# Nanobody design against a DUF2158 domain-containing protein

The target is a DUF2158 domain-containing protein: MTDTTTDTIPATTFSPGDVVMVKSGGPAMTVTAIIADLATLVWFAEEEEVFRIEELPSVALIAVDFDEDDDDAEEPEAEEPEDD

The starting binder is a nanobody, numbered sequentially along its chain: QVKLEESGGGLVQAGGSLRLSCAASGSIFLISRRGWFRQAPGKEREFVADIDIKTGEPYYADSVKGRFTIYRDNYKNTVYLQMNSLKPEDTAVYYCNAMNLSKNIIYWGQGTQVTVSS

Structure prediction before any mutation:
Amino acid sequence: MTDTTTDTIPATTFSPGDVVMVKSGGPAMTVTAIIADLATLVWFAEEEEVFRIEELPSVALIAVDFDEDDDDAEEPEAEEPEDD
Amino acid sequence: QVKLEESGGGLVQAGGSLRLSCAASGSIFLISRRGWFRQAPGKEREFVADIDIKTGEPYYADSVKGRFTIYRDNYKNTVYLQMNSLKPEDTAVYYCNAMNLSKNIIYWGQGTQVTVSS
């Protein structure tokens, strides 16, 4: 029985405004909507100097990483779970 | 061919409100989504809000949730962005857009300046 494609991953992975890219590479793109595992994406094609849109499955996307190690940036070390 | 015309921008104090309008004309039958991006000086154009034209379902960037409301009037082919509790960080040129998802085309308006003074 394979009607359980309701595996919950895709619907909760990204939010409107998130910046993502295709897992296999390509430009950074902005999510504008996610409906039934399908993300609507807007991106600037620099060679052509125009904006383009695409619809891609959320599973093909990855967030563009912010390169910092965030455990230090949000909270000074005085209060956080390094206490663990 | 789709034409978009923004209006309603201007200068407003922090904490104030503005309503932007985006009227659409032309071949709008295949337009499925309409929305707004903005661009501050020296920054990339960023997503603000979007609305599914058929269902009216709105989508917002986190930075504007609770302060901005997007809504449509399908009779007038116009999308509105009500902007409340404005902050200096909201200062930007606001561009409305319309998406033809069947052809993967996005149309843009000319932009309207919003300036929020402190």

None of these binders has been made or assayed, and all structures and binding effects are predictions.

## CDR1 and CDR3 of the binder

The first candidate carries p.Arg33Phe in CDR1 and ranks worse than the starting design, which remains the current lead. The mutation exchanges a flexible, positively charged side chain for an aromatic ring. Neither design can be placed reliably on the target, so contacts cannot explain the difference.

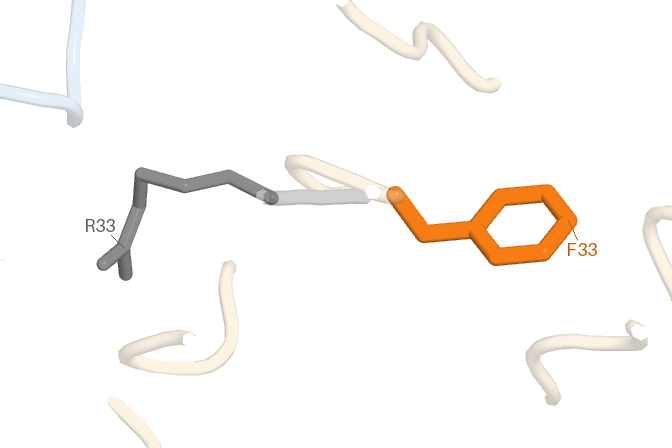
Binder mutation p.Arg33Phe, with the designs superposed, the old side chain gray and the new one orange; target residues, blue in these close-ups, are too distant to appear. These views use one predicted model apiece and draw its polar contacts as dashes; the text counts only contacts that most of the models share.

In CDR3, p.Leu101Tyr is predicted to diminish binding and is not kept. Tyrosine is larger and more polar than leucine, but the binding mode is uncertain with either residue, leaving the cause unknown.

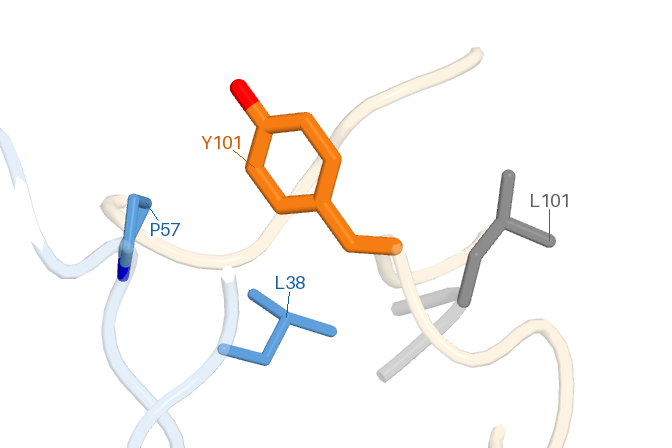
Binder mutation p.Leu101Tyr in superposed designs, with target Leu38 and Pro57.

With p.Asn104Arg, also in CDR3, computed binding goes up, and this candidate becomes the current lead. The complex, unsettled with asparagine, now has a well-defined arrangement. Binder Arg104 lies against target Ile53 and Glu54 and forms a salt bridge with the latter. Arginine plausibly suits this strand because its long stem can rest on a hydrophobic residue while its charged tip reaches the neighboring carboxylate.

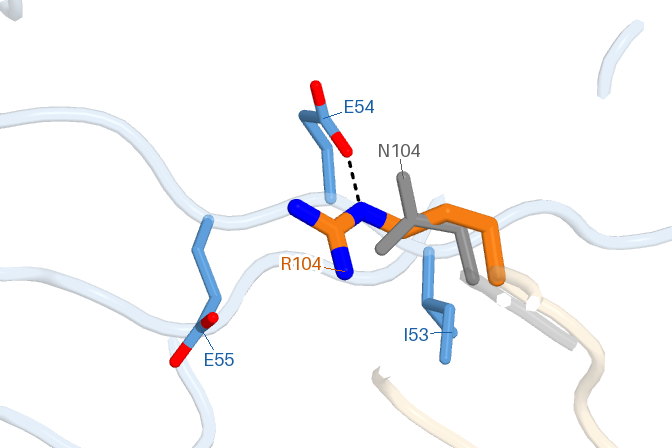
Binder mutation p.Asn104Arg beside target Ile53, Glu54 and Glu55.

## The target surface around Ala33 and Ile35

The CDR1 mutation p.Arg33Ser is predicted to be strongly deleterious, and the current lead stands. Binder Arg33 only grazes target Ala33, Ile35 and Thr40, yet with serine the nanobody has no dependable placement. A light contact evidently need not mark a dispensable residue.

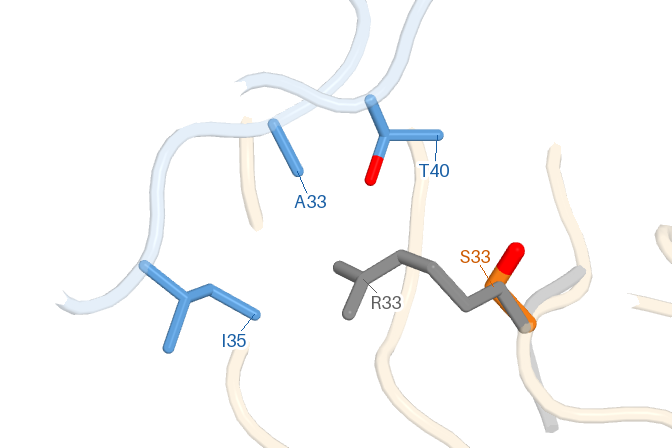
Binder mutation p.Arg33Ser, overlaid on the current lead's complex, with target Ala33, Ile35 and Thr40.

A candidate with p.Tyr59Arg in CDR2 ranks far worse and is set aside. Binder Tyr59 rests on target Pro16 and Ala33, whereas the arginine variant yields no clear binding mode. These nonpolar residues offer no partner for a charge, which may explain why arginine fares so differently here than beside target Glu54.

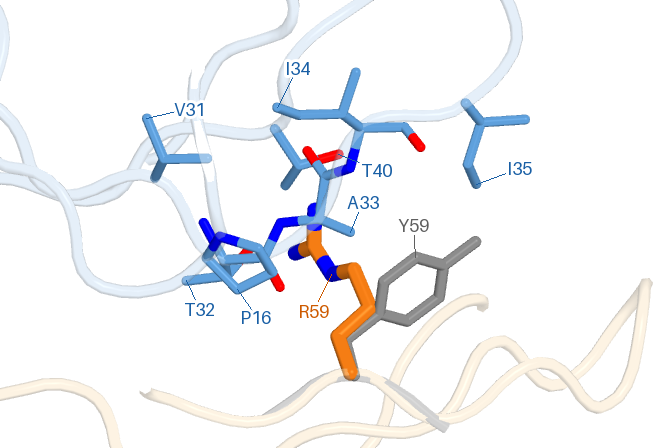
Binder mutation p.Tyr59Arg, overlaid on the current lead's complex, with target Pro16 and the stretch from Val31 to Ile35.

Computed binding goes down sharply with p.Arg33Leu, so the binder keeps its CDR1 arginine. Leucine might seem a match for target Ala33 and Ile35, which the arginine brushes along with Thr40, but the complex becomes uncertain. Hydrophobic character alone appears insufficient at this position.

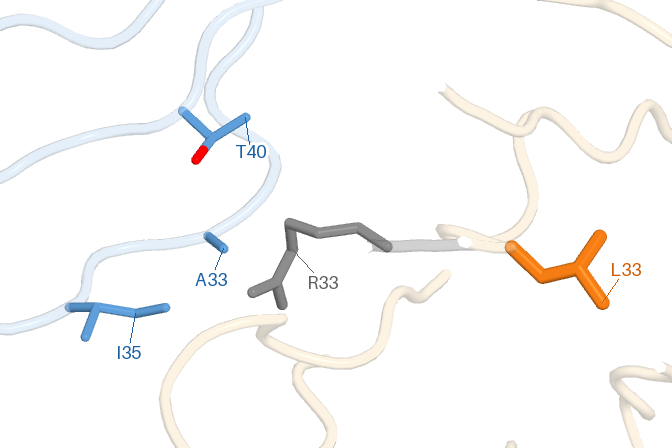
Binder mutation p.Arg33Leu, overlaid on the current lead's complex, with target Ala33, Ile35 and Thr40.

The CDR2 mutation p.Tyr59Phe is predicted to boost binding and joins Arg104 in the current lead. Binder Phe59 retains the tyrosine's contacts with target Pro16 and Ala33 and extends them to Ile34 and Ile35. Elsewhere, binder Arg33 now sits firmly against target Thr40. Removing the hydroxyl probably lets the ring settle more closely onto this nonpolar patch.

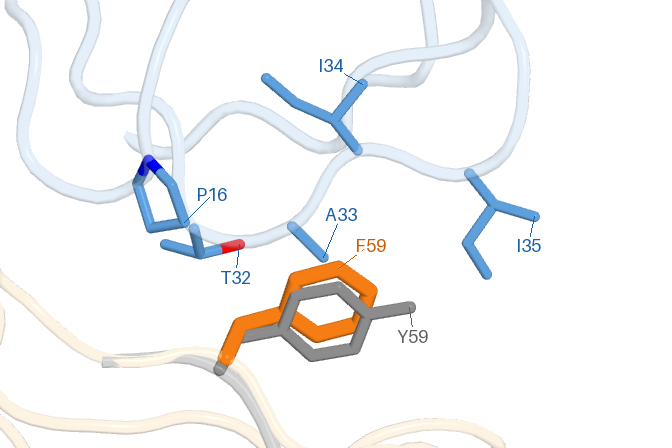
Binder mutation p.Tyr59Phe among target Pro16, Thr32, Ala33, Ile34 and Ile35.

## The target strands bearing Ile53 and Thr32

The candidate carrying p.Leu101Trp in CDR3 is predicted to bind much worse and is dropped. Binder Leu101 lies against target Ile53 and Glu55, while tryptophan leaves the nanobody's position unresolved. Together with the earlier tyrosine result, this suggests that a large aromatic ring is hard to accommodate here.

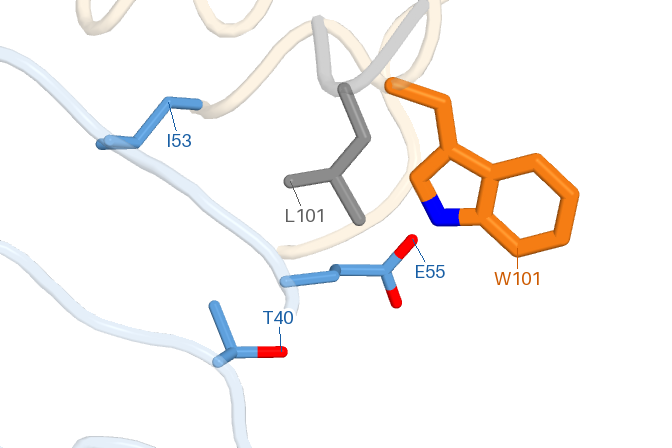
Binder mutation p.Leu101Trp, overlaid on the current lead's complex, with target Thr40, Ile53 and Glu55.

In CDR2, p.Phe59Ser is predicted to be roughly neutral, and phenylalanine stays. Serine keeps the contact with target Pro16 and gives up the packing on Ala33, Ile34 and Ile35, but gains a hydrogen bond to the backbone of target Thr32. That bond may offset the lost nonpolar contact. The position therefore does not require a ring, and both a hydrophobic residue and a small, uncharged polar one can serve.

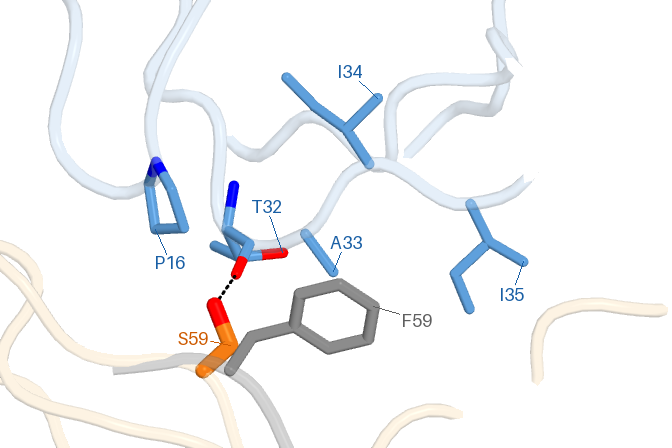
Binder mutation p.Phe59Ser with target Pro16 and the strand from Thr32 to Ile35.

Introducing p.Ile105Phe into CDR3 is predicted to diminish binding greatly, leaving the current lead unchanged. Binder Ile105 makes only glancing contact with target Ile53, and with the bulkier phenylalanine no reliable complex emerges. So slight a contact does little to explain so large an effect.

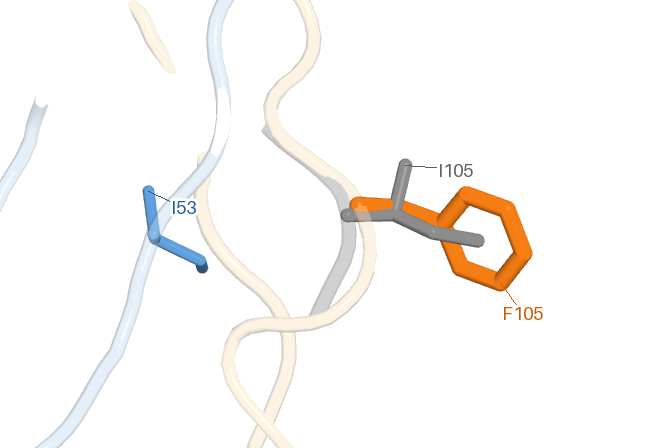
Binder mutation p.Ile105Phe, overlaid on the current lead's complex, near target Ile53.

At the same position, p.Ile105Thr also ranks far worse and is discarded. Threonine retains isoleucine's branching but is smaller and polar, and the light touch on target Ile53 again gives way to an uncertain placement. Since both a larger and a smaller residue fare poorly, isoleucine may help shape the loop between binder Arg104 and Ile106, which both engage the target.

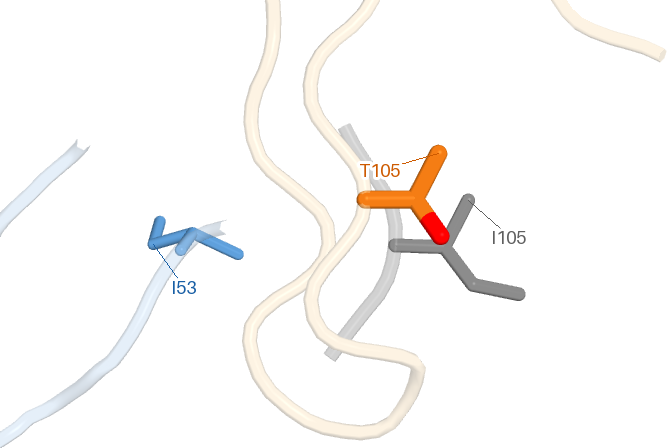
Binder mutation p.Ile105Thr near target Ile53.

Computed binding is essentially unchanged by p.Asp52Glu in CDR2, and the mutation is not adopted. Both acidic side chains merely skim target Ile35. The added methylene preserves the charge and finds no new partner, as might be expected at the margin of an interface.

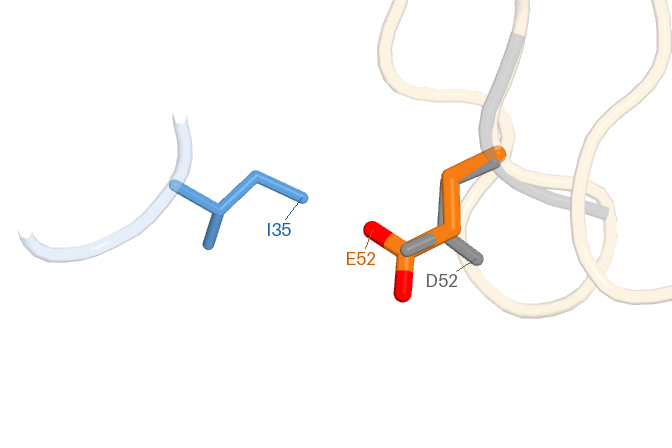
Binder mutation p.Asp52Glu near target Ile35.

## The binder loops across target Thr32, Thr40 and Ile53

With p.Arg33Gln in CDR1, the nanobody is predicted to bind far worse, and the current lead is retained. Binder Arg33 presses against target Thr40, but the glutamine variant has no settled binding mode. A fairly long polar side chain without the charge thus does not substitute for arginine in this setting.

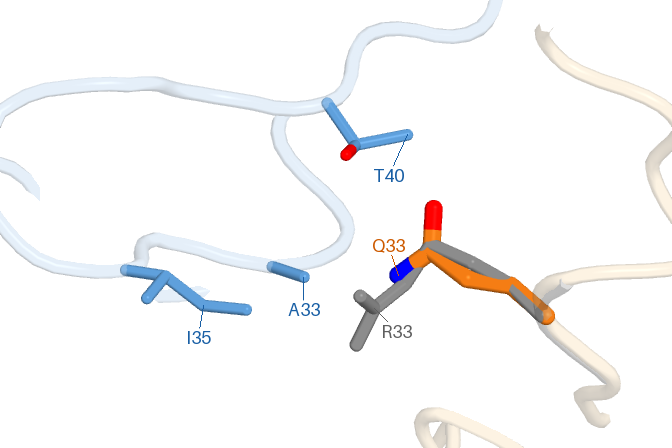
Binder mutation p.Arg33Gln, overlaid on the current lead's complex, with target Ala33, Ile35 and Thr40.

The next candidate combines p.Arg33Tyr in CDR1, p.Asp50Asn in CDR2, and p.Leu101Ala and p.Ile106Val in CDR3. It ranks far worse, and none of these mutations is carried forward. Binder Tyr33 keeps the arginine's contact with target Thr40 and adds Ala33. Binder Asn50 lies against target Thr32, as the aspartate does, and also hydrogen-bonds to its side chain and backbone.

Meanwhile, the smaller CDR3 residues withdraw from the target. Binder Ala101 only brushes target Ile53 and Glu55, where leucine sits closely, and binder Val106 keeps target Phe51 but loses Val42 and Ile53. Binder Met99 also trades target Thr40 for Val42. Thinner packing around target Ile53 may outweigh the new hydrogen bonds, although no single mutation can be blamed.

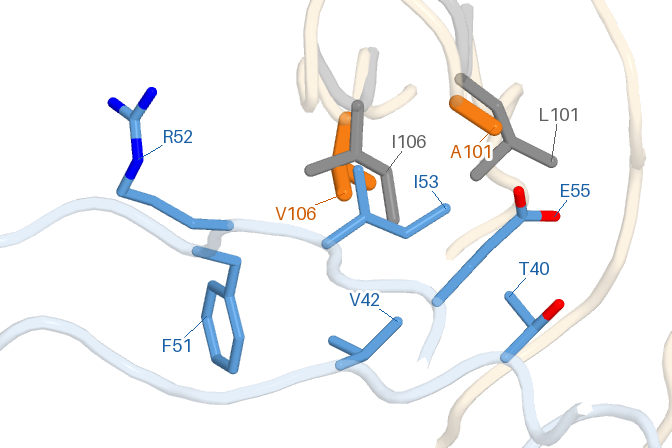
Binder mutations p.Ile106Val and p.Leu101Ala with target Thr40, Val42, Phe51, Arg52, Ile53 and Glu55.

When p.Arg33Ser is tried again, now alongside Phe59, computed binding goes down steeply and the mutation is rejected. The arginine's contact with target Thr40 is replaced by an unresolved complex. The improvement in CDR2 has not made serine acceptable in CDR1, perhaps because it is too short to reach the target strands.

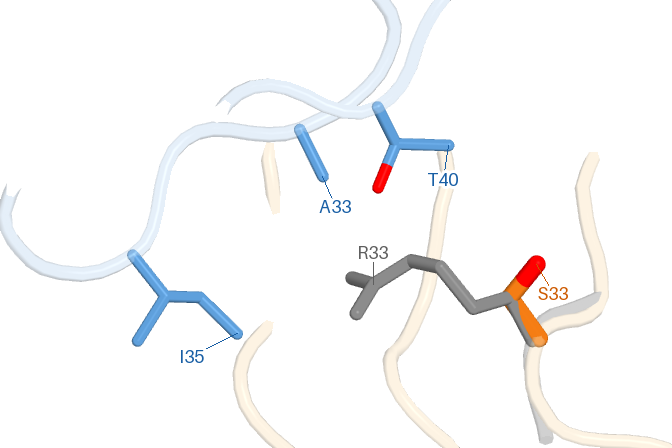
Binder mutation p.Arg33Ser, overlaid on the complex of the Phe59 design, with target Ala33, Ile35 and Thr40.

Another candidate brings together p.Ile28Thr, p.Arg33Phe and p.Arg34Met in CDR1 with p.Asp50Ser in CDR2. The combination is predicted to be highly beneficial and becomes the current lead. Binder Phe33 lies on target Ala33 and Ile35, whereas arginine rests on Thr40. Binder Ser50 replaces the aspartate's packing against target Thr32 with a hydrogen bond to that residue's backbone. Binder positions 28 and 34 make no persistent target contact before or after.

A ring on a nonpolar patch and an uncharged partner for the backbone both make chemical sense, but their contributions are not isolated, and the other mutations could act through loop shape. Because p.Arg33Phe alone ranks worse in the starting design, any value it has probably depends on the surrounding residues.

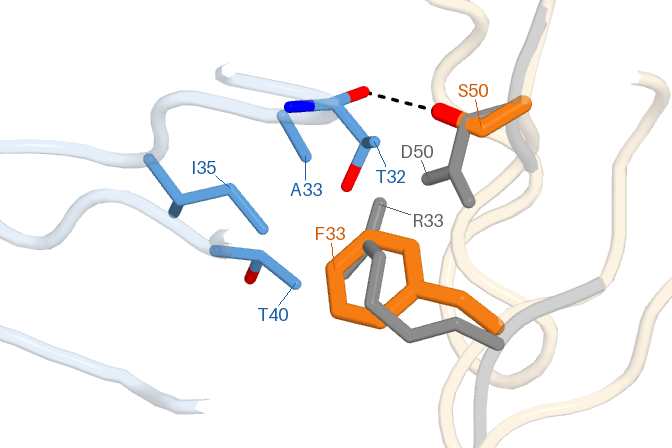
Binder mutations p.Arg33Phe and p.Asp50Ser with target Thr32, Ala33, Ile35 and Thr40.

In CDR3, p.Arg104Lys ranks about level with the current lead, which keeps its arginine. Lysine reproduces both the packing on target Ile53 and Glu54 and the salt bridge to Glu54, although binder Leu101 loses its contact with target Ile53. What seems to matter at position 104 is a long, positively charged side chain, which either residue supplies.

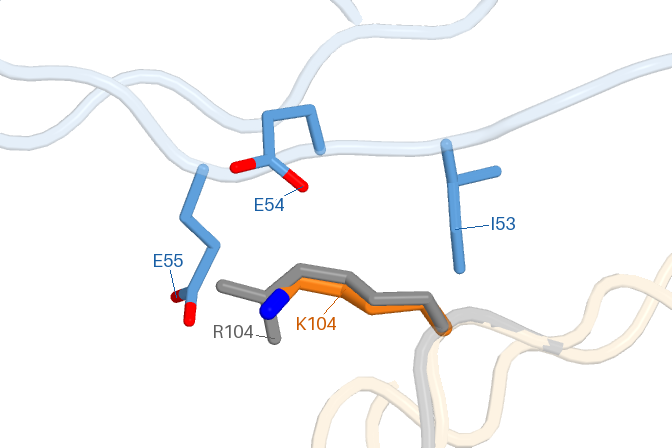
Binder mutation p.Arg104Lys beside target Ile53, Glu54 and Glu55.

## What the target wants from a binder

The best design overall carries p.Ile28Thr, p.Arg33Phe, p.Arg34Met, p.Asp50Ser, p.Tyr59Phe and p.Asn104Arg. It is predicted to bind far better than the starting nanobody, with a well-defined interface.

Its sequence is: QVKLEESGGGLVQAGGSLRLSCAASGSTFLISFMGWFRQAPGKEREFVASIDIKTGEPFYADSVKGRFTIYRDNYKNTVYLQMNSLKPEDTAVYYCNAMNLSKRIIYWGQGTQVTVSS

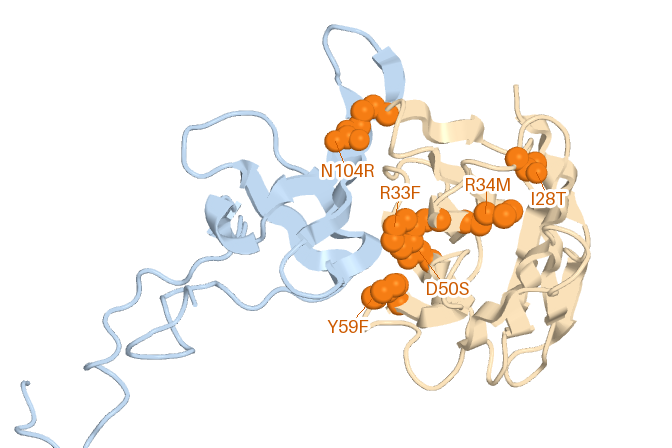
The whole final complex, with the target pale blue, the binder pale orange and side chains that differ from the start as orange spheres.

The predictions favor hydrophobic coverage of the target's strands, with a salt bridge at one edge. A long cationic residue at binder position 104, arginine or lysine, pairs with target Glu54. Nearby, binder Met99, Leu101 and Ile106 gather around target Ile53, with Met99 also reaching target Thr32 and Thr40, and Ile106 reaching target Val42 and Phe51. The framework contributes too, though it is never varied: binder Phe37 meets target Thr32 and Val42, binder Phe47 covers target Pro16, Gly17 and Thr32, and binder Arg45 and Trp108 lie against target Phe51.

On the patch formed by target Pro16 and Ala33 to Ile35, the predictions favor phenylalanine at binder position 59, with serine a comparable alternative. Binder Phe33, together with Ser50 bonding to the backbone of target Thr32, is supported only as part of the combination that includes Thr28 and Met34.

The predictions disfavor arginine at binder position 59, large aromatics at 101, phenylalanine or threonine in place of Ile105, and serine, leucine or glutamine as lone replacements for Arg33. Shrinking binder Leu101 and Ile106 together is also suspect, though that evidence comes from a candidate with other mutations.